The starting design was an antibody Fv modelled against the host cell division inhibitor Icd-like protein of Gammaproteobacteria, possibly a single domain of it.

Target: MREQPPTRHRPTLYLVYATPLADGRTVKDTVAARDEDEAYQKARELYPRDRFAVTVYLQSADDD

Starting design: VH: QVQLKESGPGLVAPSQSLSITCTVSGFSLSRSEVSWIRQPPGKGLEWLGVIFRGGEAAYNSAFLSRLSISKDNSKSQVFLKMNSLQTDDTAIYYCVRTKNIRLDVWGAGTTVTVSS VL: DVLMTQTPLSLPVSLGDQASISCRSSQSLLFNPGINLLEWYLQKPGQSPQLLIYKASNRYSGVPDRFSGSGSGTDFTLKINRVEAEDLGLYYCFQVFSAIRTFGGGTKLEIK

Computed backbone of the complex, before any changes:
């Protein structure tokens, strides 16, 4: 079975990469979430789809 | 296994429009990004644009007026449409999965020749 | 758009040489302290490009340790410590700081 990352009680940090659709500079942010789908939902609360392109990714995955 | 396959017209007359379909398998378009990249003969890579998991797109400014990228998540298809083709639009066109902002899986590409 | 300038355009080498390729961006690619959103790709003859380096200095899985990336902000370097025949081809830097991504012009690594 898939091993869990560090304990579920300590939130996993996801990097948020938000770019205004009007060709603004990329805004960086972080959100704490249980998985990528929850991270995306939280990011969309901050960066609405009608104004921003949003990518989220697990910060530690970039170091693998 | 992750695959992307481009399907385009091959030969297009100048001033006409280009449509290329990228069919993907082994991953979900609702959770991934797909980029379009082309390479003219004997030249370097040119990034055309990206469609994000949410369906919004960003485009290379040089193509903004004539390029459109869209997708249908349920059909696992991404679409490239480019208007007003000229001979210097001759290139191999790639669709590429973008994961963690990296271009990790490339299609084999489809050659488009713009000639009268 | 972020302009990416690669030098040199052509880099003739002998096998076993060290090779060095420069990439400069028109804007800083520094996203976080220690995180520069700059990637390096290799296109071998007749093949699709493949990722070598991400975040300016991280080797992608399966990439030999003779490849190293360095730099921060606007100035970046890819080094190949001992060039092998399989390393020949076209090298590209690629910025992913902006949603409008851009490639450098490419560097052809070829035998003298």
């Amino acid at each position: 079975m898939r091993e869990q990352p560090p304990t579920r009680h300590r939130p996993t940090l996801y990097l948020v990469y938000a770019t205004p659709l009007a060709d603004g500079r990329t805004v960086k942010d972080t959100v704490a979430a249980r998985d990528e789908d929850e991270a995306y939902q939280k990011a969309r609360e901050l960066y609405p789809r009608d104004r921003f392109a949003v990518t989220v990714y697990l910060q530690s995955a970039d170091d693998d | 296994q992750v695959q992307l396959k481009e399907s385009g017209p091959g030969l297009v007359a100048p001033s006409q429009s280009l449509s290329i379909t990228c069919t993907v398998s082994g991953f979900s378009l609702s959770r991934s990004e797909v980029s379009w990249i082309r390479q003219p003969p004997g030249k370097g890579l040119e990034w055309l644009g990206v469609i994000f998991r949410g369906g919004e797109a960003a485009y290379n400014s040089a193509f903004l007026s004539r390029l459109s990228i869209s997708k249908d998540n349920s059909k696992s298809q991404v679409f490239l449409k480019m208007n007003s083709l000229q001979t210097d639009d001759t290139a191999i066109y790639y669709c590429v999965r973008t994961k963690n902002i990296r271009l990790d899986v490339w299609g084999a590409g489809t050659t488009v020749t713009v000639s009268s | 758009d972020v302009l990416m300038t690669q030098t040199p355009l052509s880099l003739p080498v002998s096998l076993g040489d060290q090779a060095s390729i420069s990439c400069r961006s028109s804007q800083s690619l520094l996203f976080n302290p220690g995180i520069n959103l700059l990637e390096w790709y290799l296109q071998k003859p007749g093949q699709s490009p493949q990722l070598l380096i991400y975040k300016a200095s991280n080797r992608y899985s399966g990439v030999p340790d003779r490849f190293s990336g360095s730099g921060s902000g606007t100035d970046f370097t890819l080094k190949i410590n001992r060039v092998e025949a399989e390393d020949l081809g076209l090298y590209y830097c690629f910025q992913v700081f902006s949603a409008i991504r851009t490639f450098g012009g490419g560097t052809k690594l070829e035998i003298k």

Numbering runs sequentially along each chain. All structures and outcomes here were model predictions, not experimental results.

Heavy-chain R31 and R53 met the target's acidic helix at E36 and D37, while heavy-chain E56 paired with target R44. Heavy-chain E33 and F52 and CDR-H3 lay along the strand from target A53 to Y57. The light-chain loops covered target L15, Y17 and K28 and reached D62.

The first variant carried heavy-chain E56D and light-chain F97L, and its predicted binding verdict was unfavorable. E56 had bonded to target R44 and the V54 backbone, and F97's backbone to target Y17 and T26. No reliable pose emerged, so neither edit could be singled out.

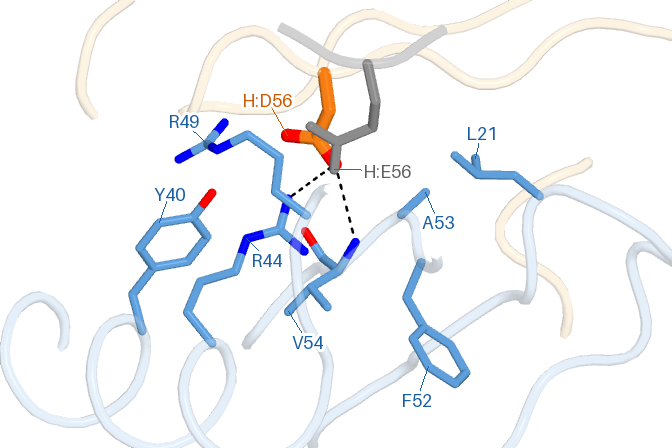
Heavy-chain E56D near target R44, R49 and V54, with the old side chain gray, the new one orange and the target's residues blue. The close-ups each come from a single predicted structure, whose polar contacts are dashed; some don't hold up in repeat predictions, and the text doesn't count them.

Following heavy-chain R53T/E56D, predicted affinity fell sharply from the incumbent's, and the placement was uncertain. R53 had formed salt bridges with target E36 and D37 and leaned on Y40. Short, neutral threonine cannot supply that charge, a plausible though unisolated cause.

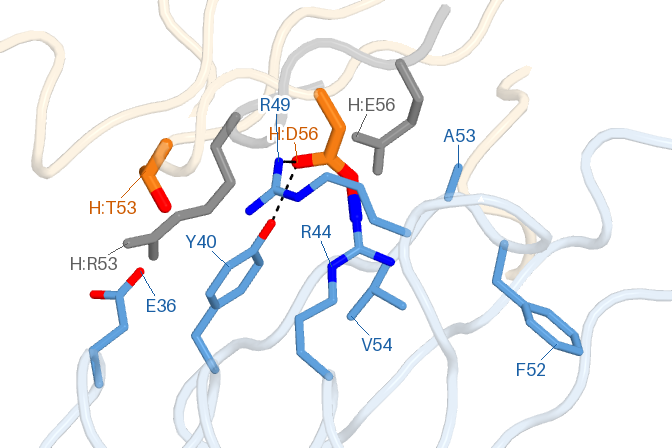
Heavy-chain R53T/E56D near target E36, Y40, R44 and R49.

Under heavy-chain R53K/A58V with light-chain L37F, modelled binding was better, and this variant became the incumbent. K53 kept target E36 and Y40 but let go of D37. V58 reached target T19, where alanine had made no steady contact, and F37 rested on target L15 instead of Y17. Heavy-chain E33 also gained a hydrogen bond to target Y57. Added nonpolar contact with the charge preserved may explain the gain, which belonged to the set.

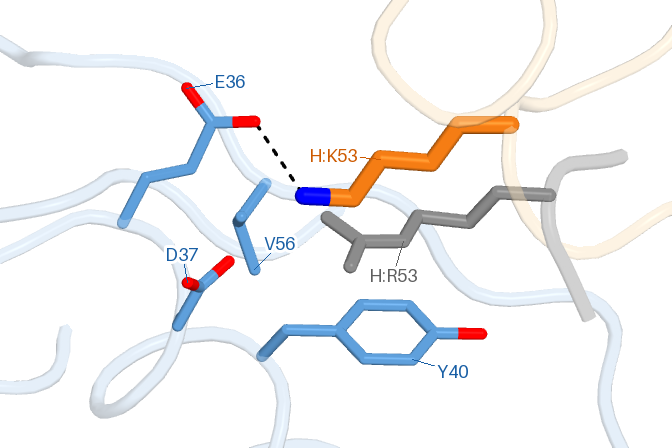
Heavy-chain R53K near target E36, D37 and Y40.

For heavy-chain E56R with light-chain F31I/F97H, the computed verdict was strongly unfavorable, with no dependable pose. In the incumbent, E56 paired with target R44 and R49, so arginine there probably met repulsion. The light-chain edits also removed the phenyl rings lying against target L15 and K28.

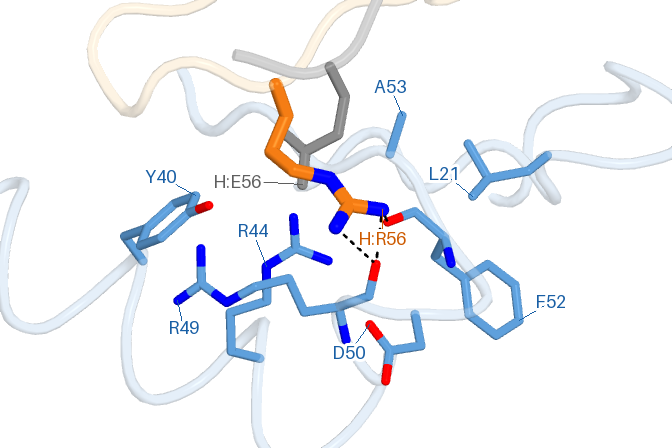
Heavy-chain E56R near target R44, R49 and D50.

With heavy-chain E33D/F52H and light-chain F97V, expected affinity dropped steeply. E33 had hydrogen-bonded to target T55 and Y57, F52 had covered target A53 through T55, and F97 had lain against target K28. The model could not settle on a complex, leaving the responsibility unresolved.

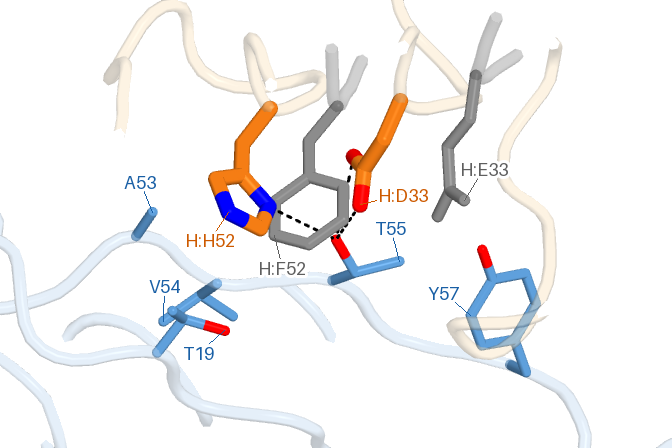
Heavy-chain E33D/F52H near target A53, V54, T55 and Y57.

Under heavy-chain F52I alone, predicted binding was much worse, and no convincing pose remained. Isoleucine is hydrophobic but branched, which suggested that the target's A53 to T55 stretch needed the broad, flat face of the ring.

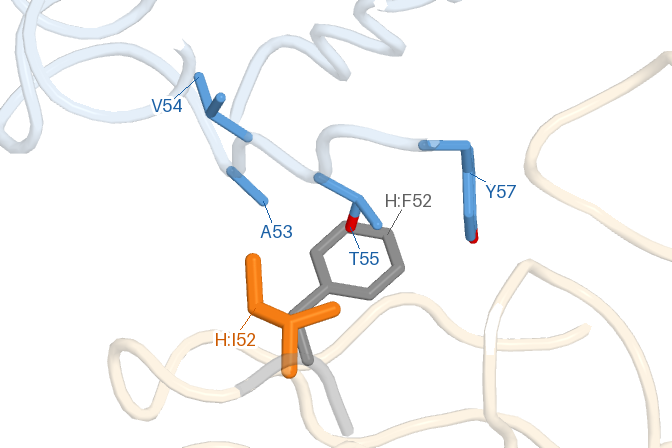
Heavy-chain F52I near target A53, V54 and T55.

Looking at heavy-chain E56Y with light-chain R101D, the modelled verdict was heavily unfavorable. Tyrosine removed the charge facing target R44 and R49, and aspartate replaced an arginine that hydrogen-bonded to target Y57. Either could have cost the variant its defined pose.

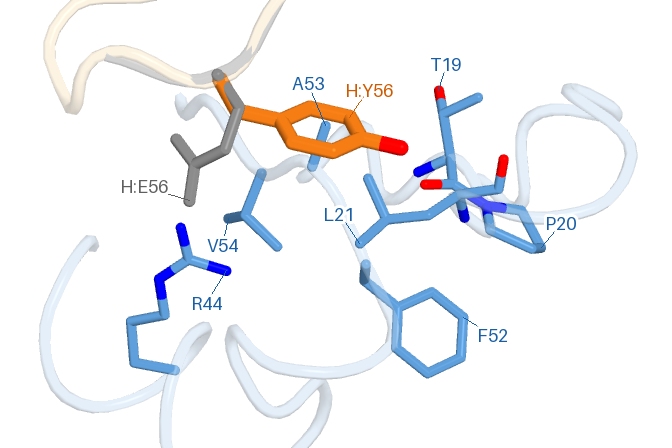
Heavy-chain E56Y, laid onto the earlier design's pose, near target L21, R44 and V54.

Following light-chain F97Y, predicted affinity decreased. Tyrosine kept phenylalanine's packing and backbone hydrogen bond with target K28, and its hydroxyl found no new partner. Heavy-chain F52 lost touch with target V54, but the local contacts did not explain the decline.

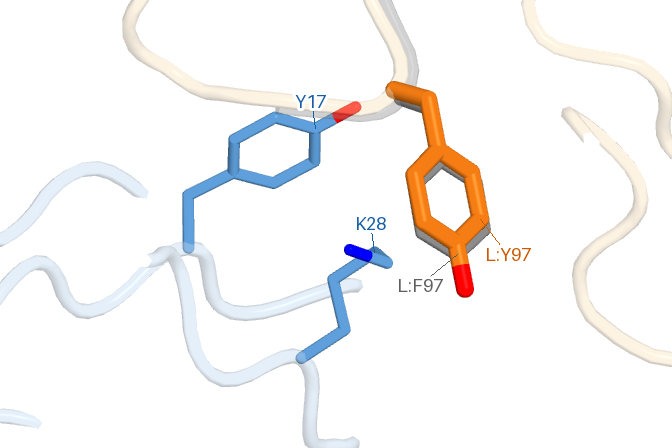
Light-chain F97Y near target Y17 and K28.

Under light-chain I100F, computed binding was essentially unaffected, and the incumbent stayed. Isoleucine had grazed target G24 and T26, and phenylalanine only brushed T26. The position seemed too peripheral for a ring to add much.

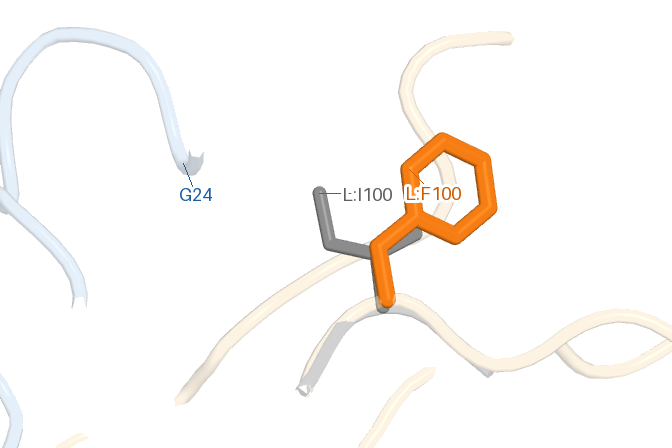
Light-chain I100F near target G24.

For heavy-chain E56D by itself, the predicted verdict was favorable, and the edit was carried forward. Aspartate retained the salt bridges to target R44 and R49 and the contact with A53, and added a hydrogen bond to the V54 backbone. Heavy-chain R31 also gained target E36. The shorter acid apparently fitted more snugly. Its earlier failures therefore probably reflected the accompanying edits or the older background.

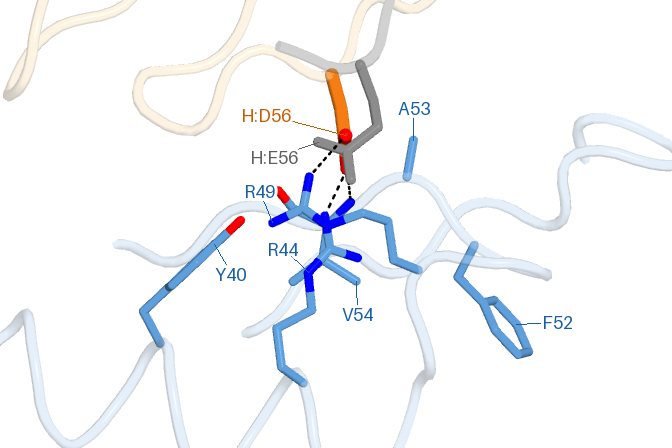
Heavy-chain E56D near target R44, R49, A53 and V54.

After heavy-chain F52L/G54L with light-chain S98K, modelled affinity was far below the incumbent's, and the pose was unresolved. G54 and S98 had made only glancing contacts, whereas F52 had rested on target V54 and T55. Losing that ring was the likeliest cause, given the isoleucine result.

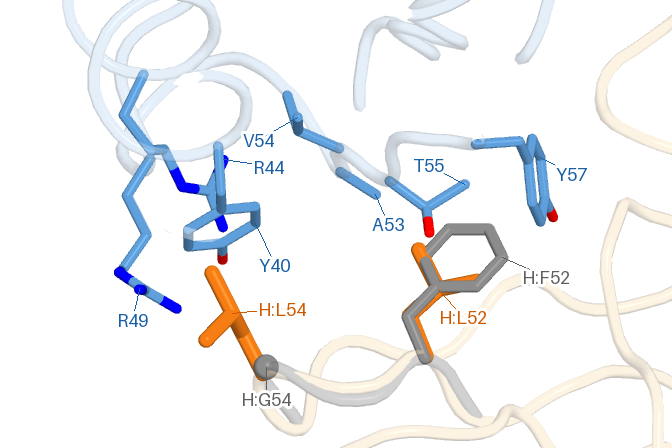
Heavy-chain F52L/G54L, laid onto the earlier design's pose, near target Y40, R49, V54 and T55.

Under heavy-chain G54L/D56E with light-chain I100P, expected binding was worse. L54 did settle against target Y40 and R49. However, E56 kept its salt bridges without the bond to the target V54 backbone, P100 left target G24, and heavy-chain E33 lost target Y57. Those losses may have outweighed the new packing.

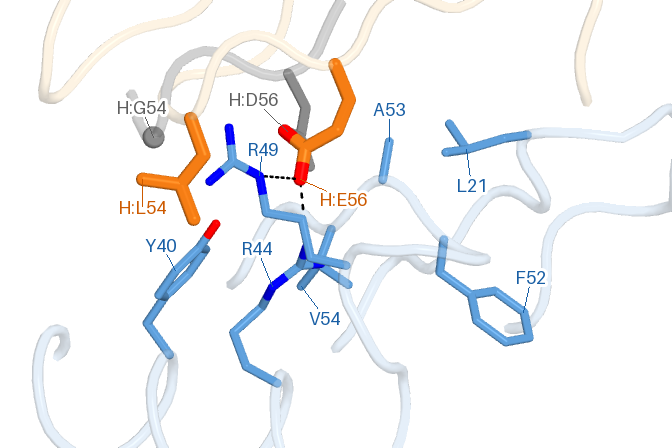
Heavy-chain G54L/D56E near target Y40, R44, R49 and V54.

Looking at heavy-chain E33D/G54Y, the computed verdict was favorable, and the pair joined the incumbent. Where glycine had hardly reached the helix, tyrosine lay against target E36 and Y40 and hydrogen-bonded to D37 and the helix backbone. D33 kept only the hydrogen bond to target Y57, while heavy-chain K53 gained bonds to target T55 and the V56 backbone. A ring bearing a hydroxyl plausibly suited this aromatic and acidic patch, though neither edit was tested alone.

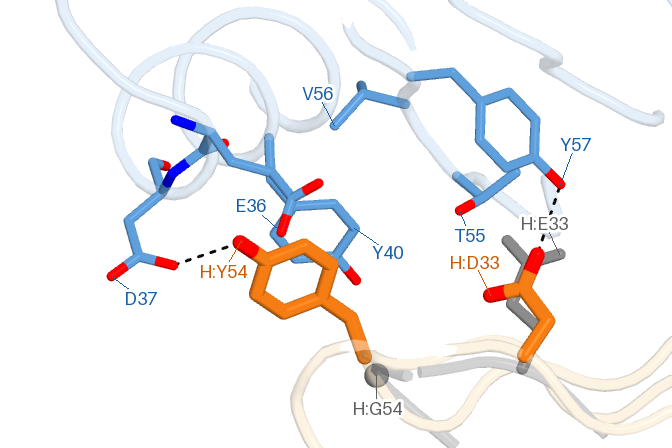
Heavy-chain E33D/G54Y near target E36, D37, Y40, T55 and Y57.

Following heavy-chain D33L and light-chain R101D, predicted affinity decreased greatly, with no trustworthy pose. Both original residues had hydrogen-bonded to target Y57. Leucine's side chain cannot do so, and aspartate reversed the arginine's charge, so the polar network around that tyrosine probably broke.

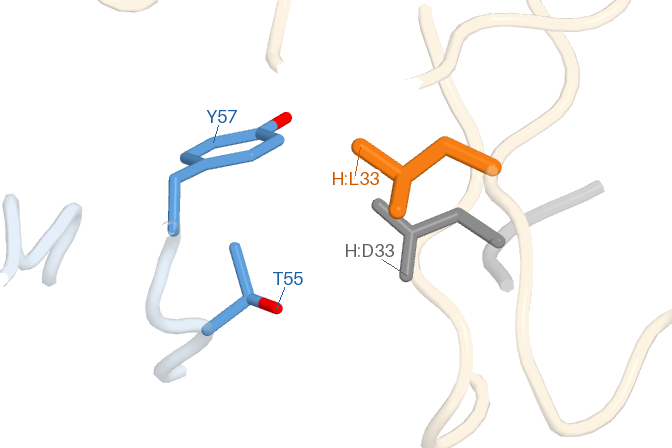
Heavy-chain D33L near target T55 and Y57.

Under light-chain F97Y/A99F, modelled binding was far worse. F99 kept alanine's backbone bond to target T26 and spread over T19, G24, R25 and T26, while Y97 stayed on target K28 and added a backbone bond. Yet heavy-chain F52, Y54 and V58 lost their links to target V54, the D37 backbone and T19, respectively. The added bulk may have levered the heavy chain out of place.

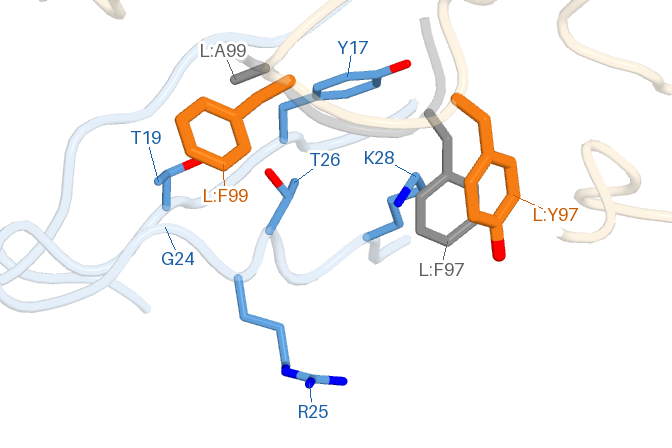
Light-chain F97Y/A99F near target T19, G24, R25, T26 and K28.

For heavy-chain A57N with light-chain F97Y, the predicted verdict was neutral, and neither edit was kept. Like the residues they replaced, N57 skimmed target A53 and Y97 lay on target K28. Heavy-chain F52 again lost target V54, while heavy-chain D56 gained packing there. The contacts did not establish why tyrosine was tolerated this time.

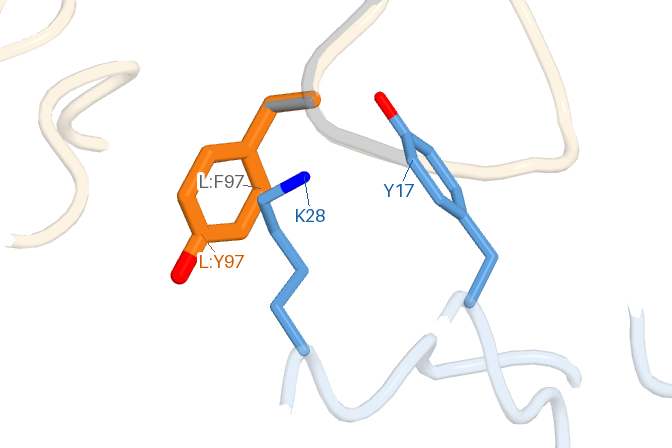
Light-chain F97Y near target Y17 and K28.

With heavy-chain D33F and light-chain A99G, expected affinity fell a long way, and no firm pose was found. Phenylalanine could not replace aspartate's hydrogen bond to target Y57. Glycine may also have loosened the backbone that bonded to target T26.

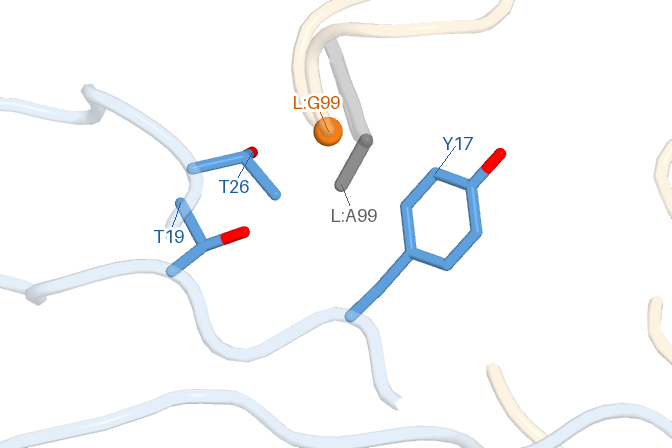
Light-chain A99G, laid onto the earlier design's pose, near target Y17, T19 and T26.

The best design overall carried heavy-chain E33D/R53K/G54Y/E56D/A58V and light-chain L37F. It was predicted to bind far better than the start, with a confidently modelled interface.

Final design: VH: QVQLKESGPGLVAPSQSLSITCTVSGFSLSRSDVSWIRQPPGKGLEWLGVIFKYGDAVYNSAFLSRLSISKDNSKSQVFLKMNSLQTDDTAIYYCVRTKNIRLDVWGAGTTVTVSS VL: DVLMTQTPLSLPVSLGDQASISCRSSQSLLFNPGINFLEWYLQKPGQSPQLLIYKASNRYSGVPDRFSGSGSGTDFTLKINRVEAEDLGLYYCFQVFSAIRTFGGGTKLEIK

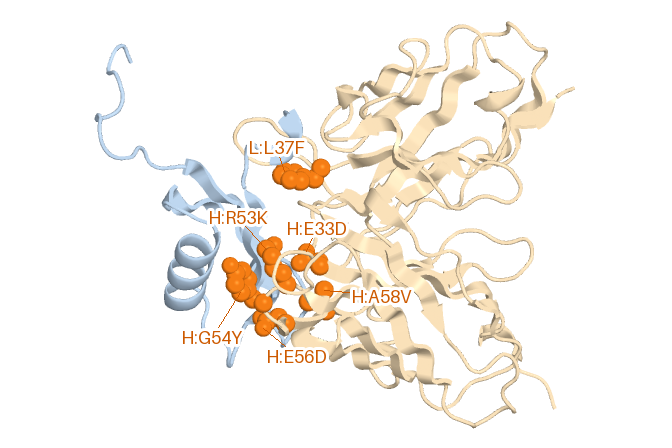
The final complex, with the target pale blue, the binder pale orange and the side chains that differ from the start as orange spheres.

The predictions favored an interface centred on CDR-H2. The best-supported choices, each isolated by a single edit, were phenylalanine at heavy-chain 52 against target V54 and T55, and aspartate at heavy-chain 56 facing target R44 and R49. The target's acidic helix was best served by positive residues at heavy-chain 31 and 53 and tyrosine at 54. Target Y57 appeared to want polar partners, namely an acid at heavy-chain 33 and arginine at light-chain 101. Valine at heavy-chain 58 and phenylalanines at light-chain 31, 37 and 97 covered target T19, L15 and K28, and alanine suited light-chain 99.

The predictions argued against removing the heavy-chain F52 ring. With less certainty, because these edits came in groups, they also disfavored losing the charges at heavy-chain 53 and 56, hydrophobic residues at heavy-chain 33, an acid at light-chain 101, and bulk or glycine at light-chain 99. Extra contact at the edge brought no predicted benefit when the heavy chain's hold weakened with it.